A binder for this site on Ktr system potassium uptake protein A faces a mixed chemical problem: the target's helices expose greasy side chains beside charged ones, and covering the first can mean stripping water from the second.

Target sequence: MGRQIIVIGVGRFGSAVAMELERLGHEVLAIDRSSRAIEAVADYVTHAVTADVTDQETLRELGAQDFDAAVVAIGTDERSSIMATVLLKKLGVKFVLAKAQNALHGDILSMVGADRVVYPERETGIRVAHSLTMPLAKDYFDVGPGYGLAKVLVDSRMAGKTLEELDLRGRFGVTPLFLRRGEQVIMNPHREERLRLGDELTVAGRDEQLEQLLQM

Starting minibinder, 69 residues: SSSSLSSAEKIAALRAVFARAREALARGAPRGPIDLDGLDEFLGDDPTEEEVDEFMRELEEFAEERRRQ

Structure prediction before any mutation:
Amino acid sequence: MGRQIIVIGVGRFGSAVAMELERLGHEVLAIDRSSRAIEAVADYVTHAVTADVTDQETLRELGAQDFDAAVVAIGTDERSSIMATVLLKKLGVKFVLAKAQNALHGDILSMVGADRVVYPERETGIRVAHSLTMPLAKDYFDVGPGYGLAKVLVDSRMAGKTLEELDLRGRFGVTPLFLRRGEQVIMNPHREERLRLGDELTVAGRDEQLEQLLQM
Amino acid sequence: SSSSLSSAEKIAALRAVFARAREALARGAPRGPIDLDGLDEFLGDDPTEEEVDEFMRELEEFAEERRRQ
Repeated sequence: MGRQIIVIGVGRFGSAVAMELERLGHEVLAIDRSSRAIEAVADYVTHAVTADVTDQETLRELGAQDFDAAVVAIGTDERSSIMATVLLKKLGVKFVLAKAQNALHGDILSMVGADRVVYPERETGIRVAHSLTMPLAKDYFDVGPGYGLAKVLVDSRMAGKTLEELDLRGRFGVTPLFLRRGEQVIMNPHREERLRLGDELTVAGRDEQLEQLLQM
Repeated sequence: SSSSLSSAEKIAALRAVFARAREALARGAPRGPIDLDGLDEFLGDDPTEEEVDEFMRELEEFAEERRRQ
């Protein structure tokens, strides 16, 4: 069943969140003080409203208290981001995810009740940096301090070998999670699974170990 | 019309909230959201930009205190 979700601030991050939530079958109310930003997303979400979210009565009139969750994705205006988060929690919204610009901003958002704080620019920057410096890595996802998931494109050095022959855990300390072959996903691939050129192998491990693997 | 909080009453409400937060910090309470009870009138009575600025300053000061501890 779809959920009802408010997205406040529909710049680059917020509009991407709103559109993906709608694609996943949720009902989205997009709110931004810029009518231009609202016009850009209006055809892709359930409702889109130009409004000022630092006014409690405005949020109440829009029915914010009846939504399952809210995403506060306001760009550079930290004051409005904090006020929107405070007001949503005071109105009884049970789950608020908020975008932070920096560590202090994120701490304040958590202090006033944000249930989750994200740093999309920092997270993307970390991902890009790892992708640029790991020649075999197609993508990288940070899962905790010093740990990540890396998507490794199987090239001629790995193709034709089994997971047992590669011994990724024993030699590198990384754990293969799944193998993608075209449209097929092989979860928990067998030790005897033979890699093919063009396969995508997702592995988990410490950052240093992932780097060693990708330089092999 | 005559029941609005004065600016002094709003600032007193802010200070009470952060006094409670500082007491909890001193007792070693787990880090988490601060208790914003007592701010309903501040939030619902259209605070001025200056009053919101004071709220932001209190939040920043307390957040920095928590970081140092």

All structures and outcomes here are computed, not measured, with binding judged from a modelled interface. Each round is compared with the reference, the best design so far.

## Round 1

Binder E49, in helix 3, makes a backbone hydrogen bond to target R79. What does E49K do?

Predicted binding is sharply reduced. The lysine puts a positive charge near R79, so repulsion is the likely cause.

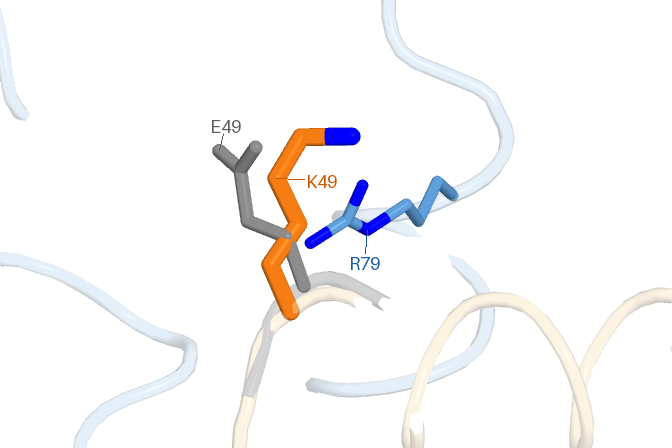
E49K beside target R79, with the old side chain gray, the new one orange and the target blue. The close-ups each come from a single predicted structure, whose polar contacts are dashed; the description keeps to bonds found in a majority of the models.

## Round 2

Binder A8 and F18, in helix 1, have no steady target contact. Loop residue I34 touches target M111 and hydrogen-bonds to its backbone, while D40 in helix 2 pairs with target K90. How does A8S/F18Y/I34F/D40L fare?

It is predicted to bind far worse. The variant cannot be placed reliably on the target, and no single substitution can be blamed.

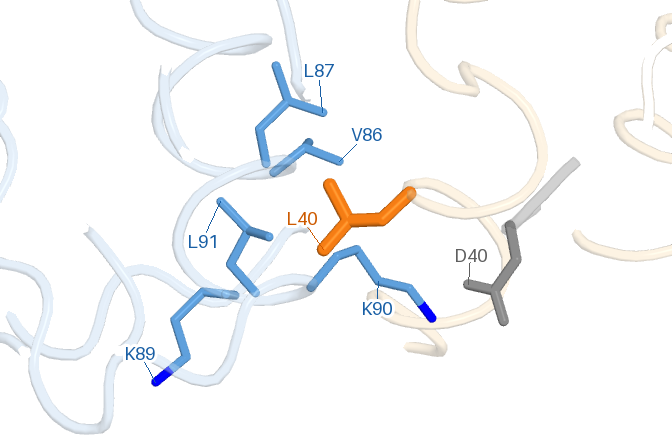
D40L, overlaid on the reference pose, near target V86, K89 and K90.

## Round 3

Binder D53, in helix 3, forms a salt bridge with target R79. What follows from D53E?

Predicted binding is reduced. E53 only grazes R79, which pairs with binder E49 instead. The longer side chain probably positions its charge less well.

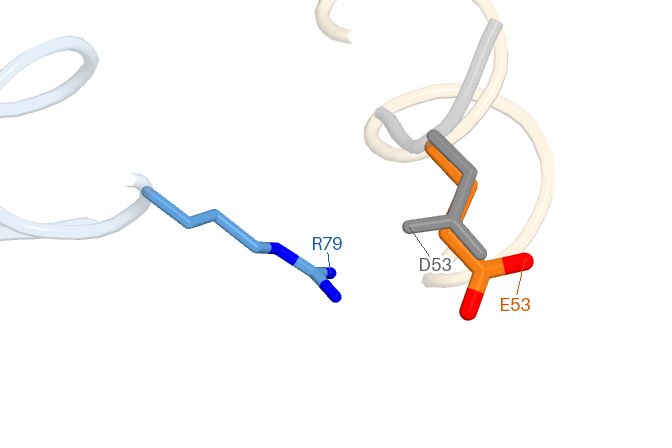
D53E beside target R79.

## Round 4

Binder E64, in helix 3, just brushes target L104. Does E64L matter?

Predicted binding is essentially unchanged, and the substitution is not kept. Leucine does rest against L104, but this contact seems to add little.

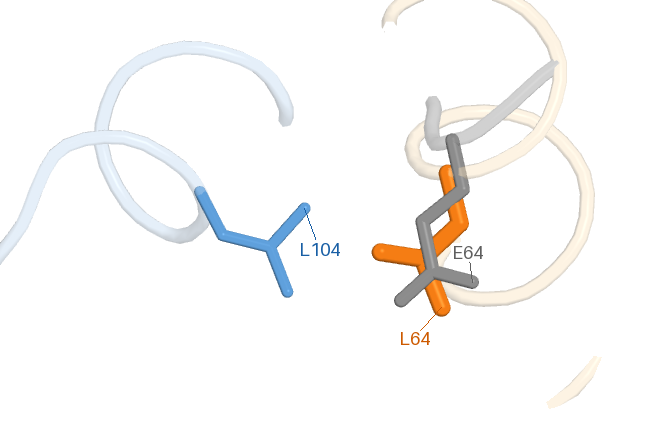
E64L beside target L104.

## Round 5

Binder L59, in helix 3, nestles among target I108, M111 and V112. What happens with L59M?

It is predicted to destabilize the complex greatly. Methionine reaches the same residues, but binder L36 and L43 lose target V86. Branched leucine may fit in a way that keeps helix 2 seated.

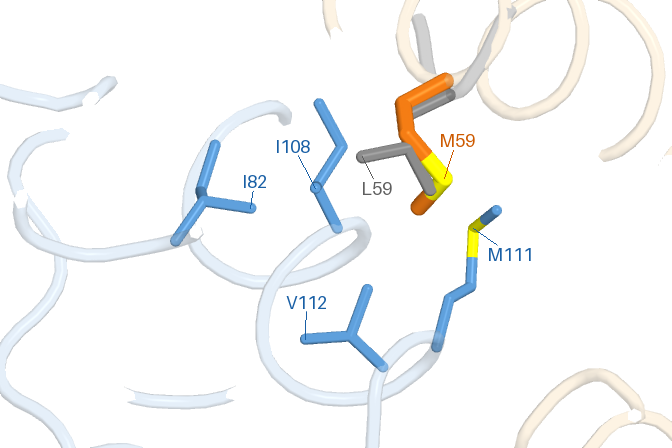
L59M among target I82, I108, M111 and V112.

## Round 6

Binder loop residue P33 touches target G113, and L36 in helix 2 meets target V86 and V112. In helix 3, F55 covers target M83 and V86, and A63 meets target M111. What comes of P33V/L36W/F55L/A63V?

Predicted binding is greatly reduced, and no dependable binding geometry emerges. Crowding by the larger tryptophan or valine is plausible, but the effects cannot be separated.

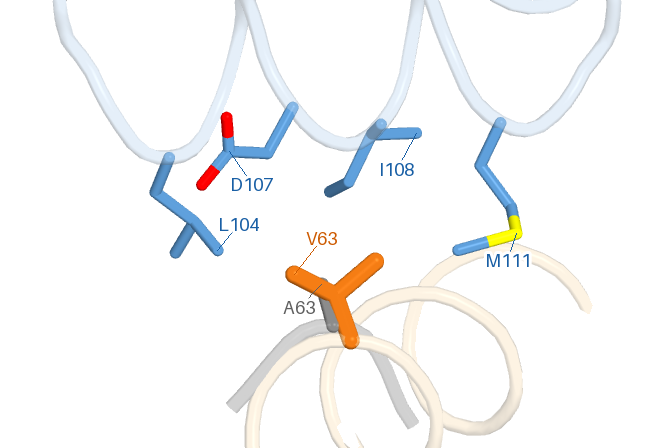
A63V near target L104, D107, I108 and M111.

## Round 7

The binder's loop meets target G113 through P33 and target M111 through I34. In helix 3, R66 also touches M111, while E58 has no steady partner. How does P33G/I34L/E58Q/R66Q compare?

This variant is predicted to bind much worse, and its placement is uncertain. A looser loop or disturbed packing around M111 could contribute, though neither is tested alone.

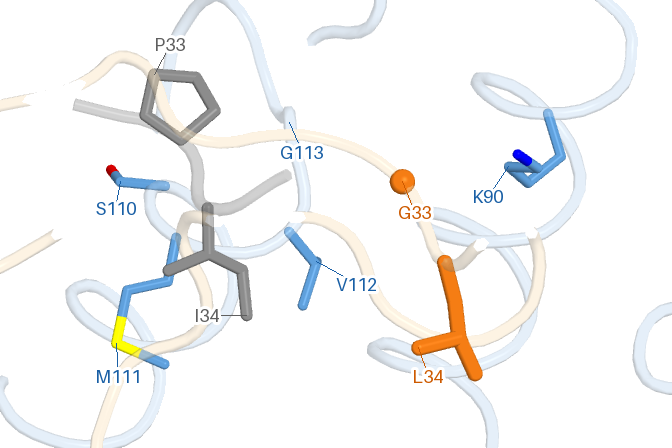
P33G/I34L, overlaid on the reference pose, near target M111, V112 and G113.

## Round 8

The ring of binder F55 lies over target M83 and V86. What is the effect of adding a hydroxyl with F55Y?

Predicted binding is strongly reduced. Tyrosine keeps both contacts and helix 3 gains others, but binder L36 loses target V86 and V112. The polar hydroxyl may suit this greasy patch poorly and shift the binder.

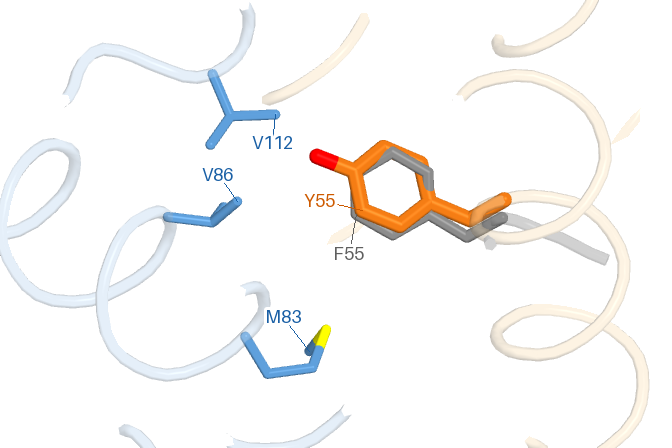
F55Y near target M83, V86 and V112.

## Round 9

Binder E64 lies at the edge of target L104. What does shortening it with E64D do?

The design is predicted to bind far worse. D64 still skims L104, so the local contacts do not explain the result. Aspartate's lower helix propensity is one possibility.

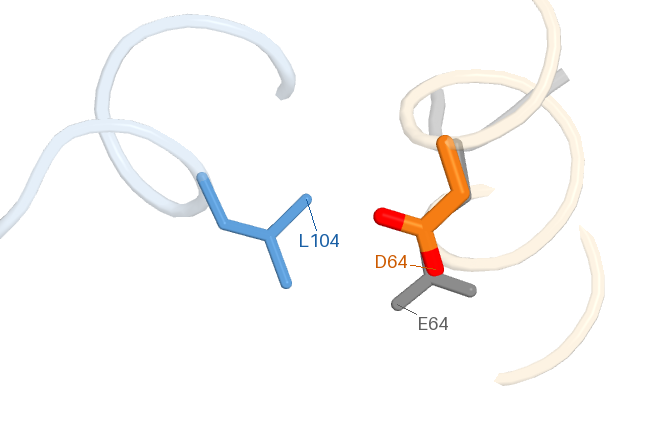
E64D beside target L104.

## Round 10

Binder D40, in helix 2, forms a salt bridge with target K90. How does D40Y fare?

Predicted binding is improved, and this variant replaces the starting design as the reference. Tyrosine lies against target V86, K89 and K90, while binder G44 gains backbone hydrogen bonds to target Q56 and K90. Covering the valine and the lysines' hydrocarbon stems probably outweighs the lost charge pair.

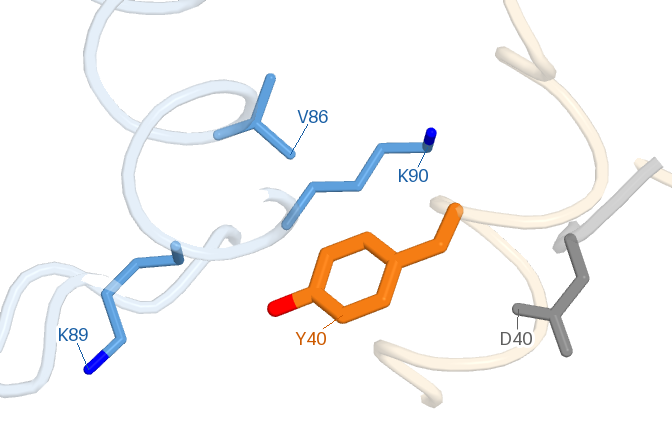
D40Y near target V86, K89 and K90, with the earlier binder overlaid on the new pose.

## Round 11

Binder Y40 now spans target V86, K89 and K90. What follows from Y40A?

The substitution is predicted to destabilize the complex severely. Alanine reaches only K90, and binder G44 loses its bond to target Q56. This suggests that tyrosine's ring contributes something beyond removal of the acid.

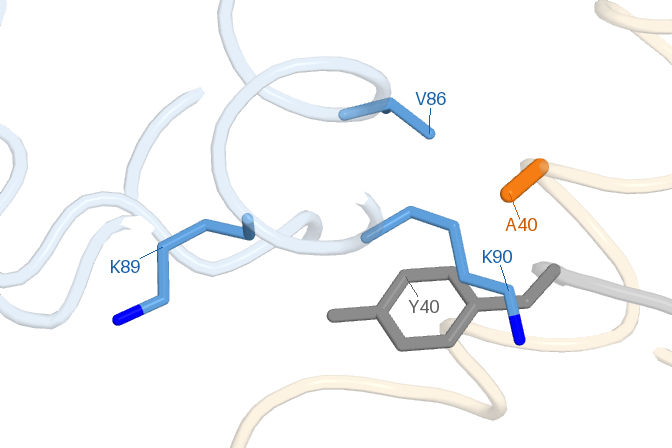
Y40A near target V86, K89 and K90.

## Round 12

Binder V52, in helix 3, touches target R79 and M83. Does V52I make a difference?

Predicted binding stays about the same, and valine remains. Isoleucine contacts R79 but not M83, so its extra carbon apparently brings no advantage.

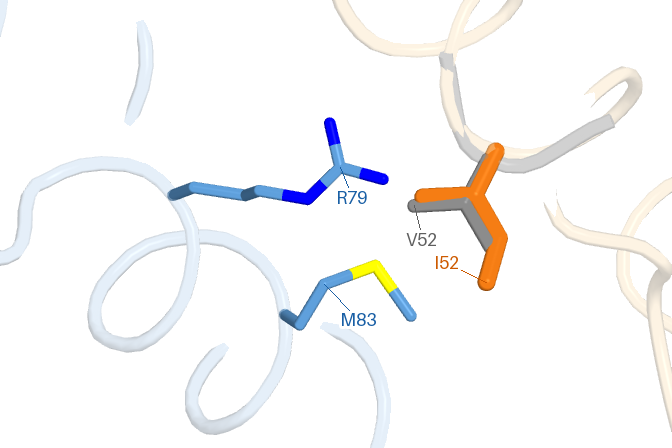
V52I beside target R79 and M83.

## Round 13

Binder L36 now touches target V112 and G113, and E64 rests on target L104. Binder A29, in a loop, and E58 lack steady target contacts. What does A29D/L36M/E58Q/E64L do?

It is predicted to bind better, and all four substitutions enter the reference. M36 touches V112, L64 meets L104, and D29 and Q58 stay off the interface. Binder I34 loses its backbone bond to target M111. These contacts offer no clear reason for the gain, and E64L alone made little difference earlier.

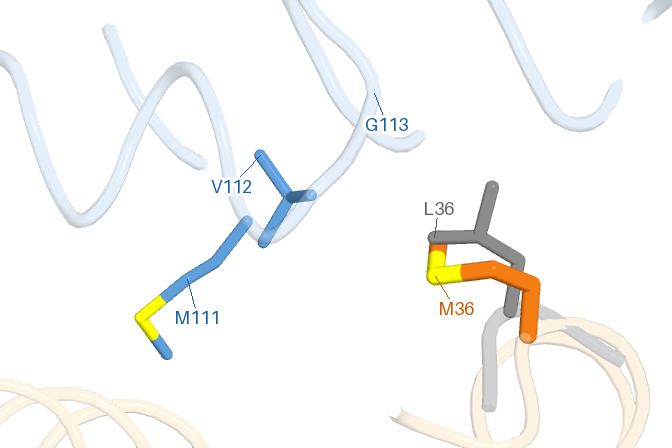
L36M near target M111, V112 and G113.

## Round 14

Binder loop residues S2, S4 and R31 make no lasting target contact, while V52 meets target R79 and M83. How does S2L/S4N/R31N/V52I compare?

Predicted binding is about unchanged, so the reference stands. The new loop residues remain unengaged and isoleucine keeps both neighbors, consistent with a tolerated swap.

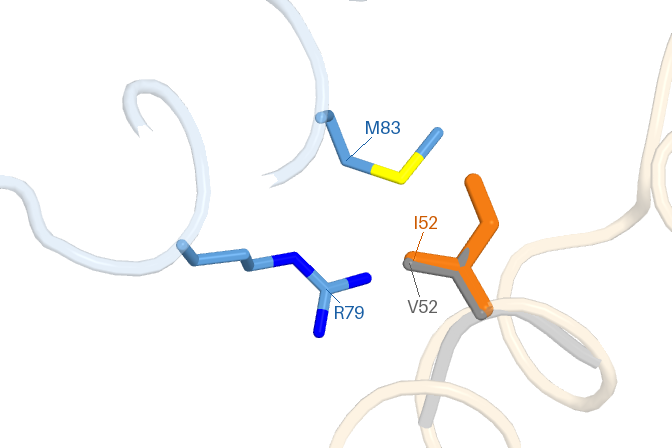
V52I with target R79 and M83.

## Round 15

Binder F55 still covers target M83 and V86. What happens with F55L alone?

The variant is predicted to bind about equally well and is not carried forward. Leucine only grazes M83, but binder L39 reaches V86 and binder L43 reaches target K90. Such adjustments may compensate for the missing ring.

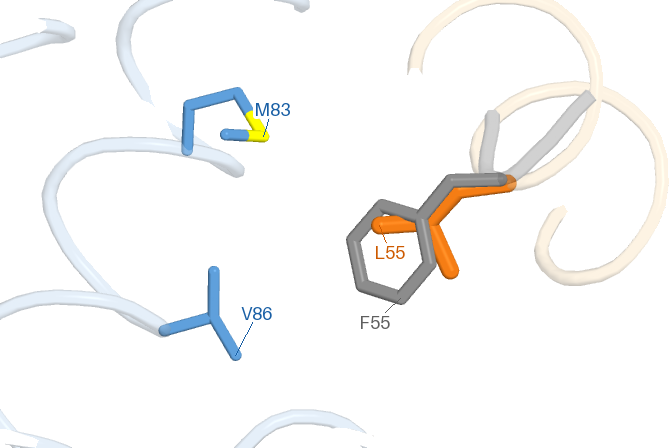
F55L beside target M83 and V86.

## Round 16

Binder L43, in helix 2, touches target V86, and R66 lies against target M111. In the binder's loops, D45 brushes target Q56 and R31 has no steady partner. What comes of R31N/L43M/D45S/R66Y?

Predicted binding is reduced. M43 spreads over target M83, V86, L87 and K90, Y66 keeps M111, and N31 and S45 are unengaged. However, binder G44 loses its hydrogen bonds and binder I34 loses M111. These losses may outweigh the added packing, though no substitution is isolated.

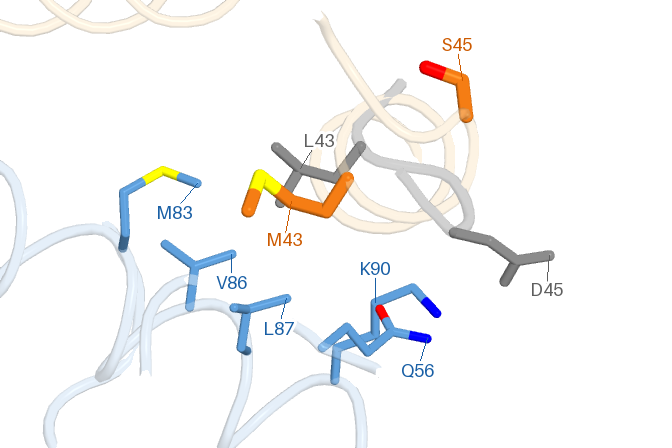
L43M/D45S near target Q56, M83, V86, L87 and K90.

## Round 17

Binder R68, at the end of helix 3, has no steady contact with the target. Does R68A matter?

Predicted binding is effectively unchanged, and arginine stays. Alanine makes no lasting contact either, which probably explains the tolerance.

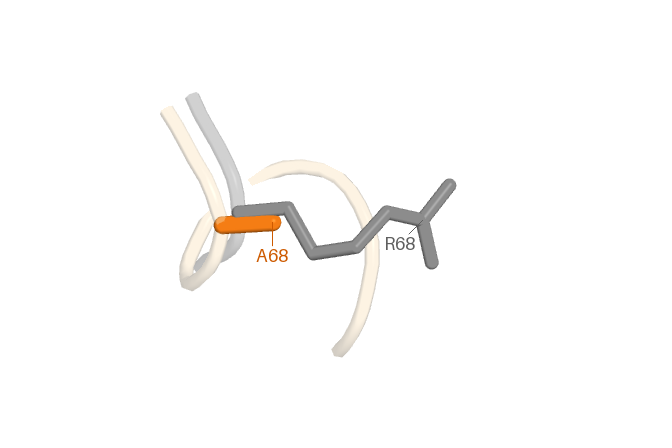
R68A, with no target residue near enough to draw.

## What the target wants

The best design overall is the reference from round 13, carrying A29D/L36M/D40Y/E58Q/E64L. It is predicted to bind far better than the start, with a confidently modelled interface.

Final sequence: SSSSLSSAEKIAALRAVFARAREALARGDPRGPIDMDGLYEFLGDDPTEEEVDEFMRQLEEFALERRRQ

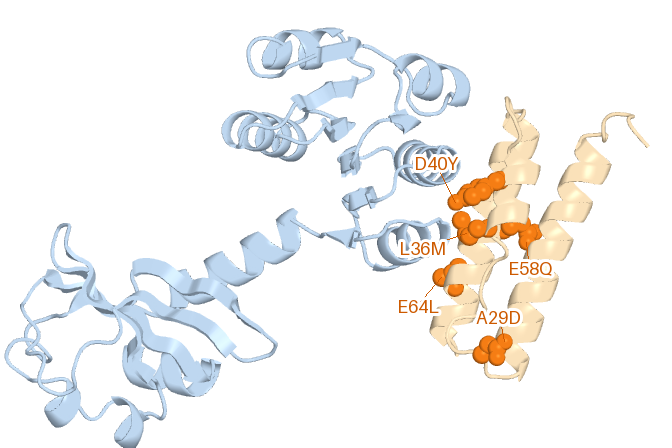
The final complex, with the target pale blue, the binder pale orange and the substituted side chains as orange spheres.

The predictions favor a closely fitted nonpolar center. Binder V52, F55 and M56 cover the region around target M83, while binder I34, M36, L59, F62, A63 and R66 cover the patch formed by target I108, M111 and V112. On the binder, leucine is preferred to methionine at 59, valine or isoleucine serves at 52, and phenylalanine suits 55, where leucine is tolerated in the final design.

The target's positive residues call for different partners. Its R79 favors acids, with glutamate at binder position 49 and aspartate at 53. Beside its V86 and K90, tyrosine at binder position 40 is favored over aspartate or alanine. Backbone hydrogen bonds from binder G44 and a salt bridge from binder R67 to target D107 complete the modelled rim.

The predictions argue against lysine at binder position 49, tyrosine at 55 and aspartate at 64, where glutamate or leucine serves. They also advise care with several interface substitutions at once, and with swaps that look conservative, since a single added or missing carbon can reduce predicted binding.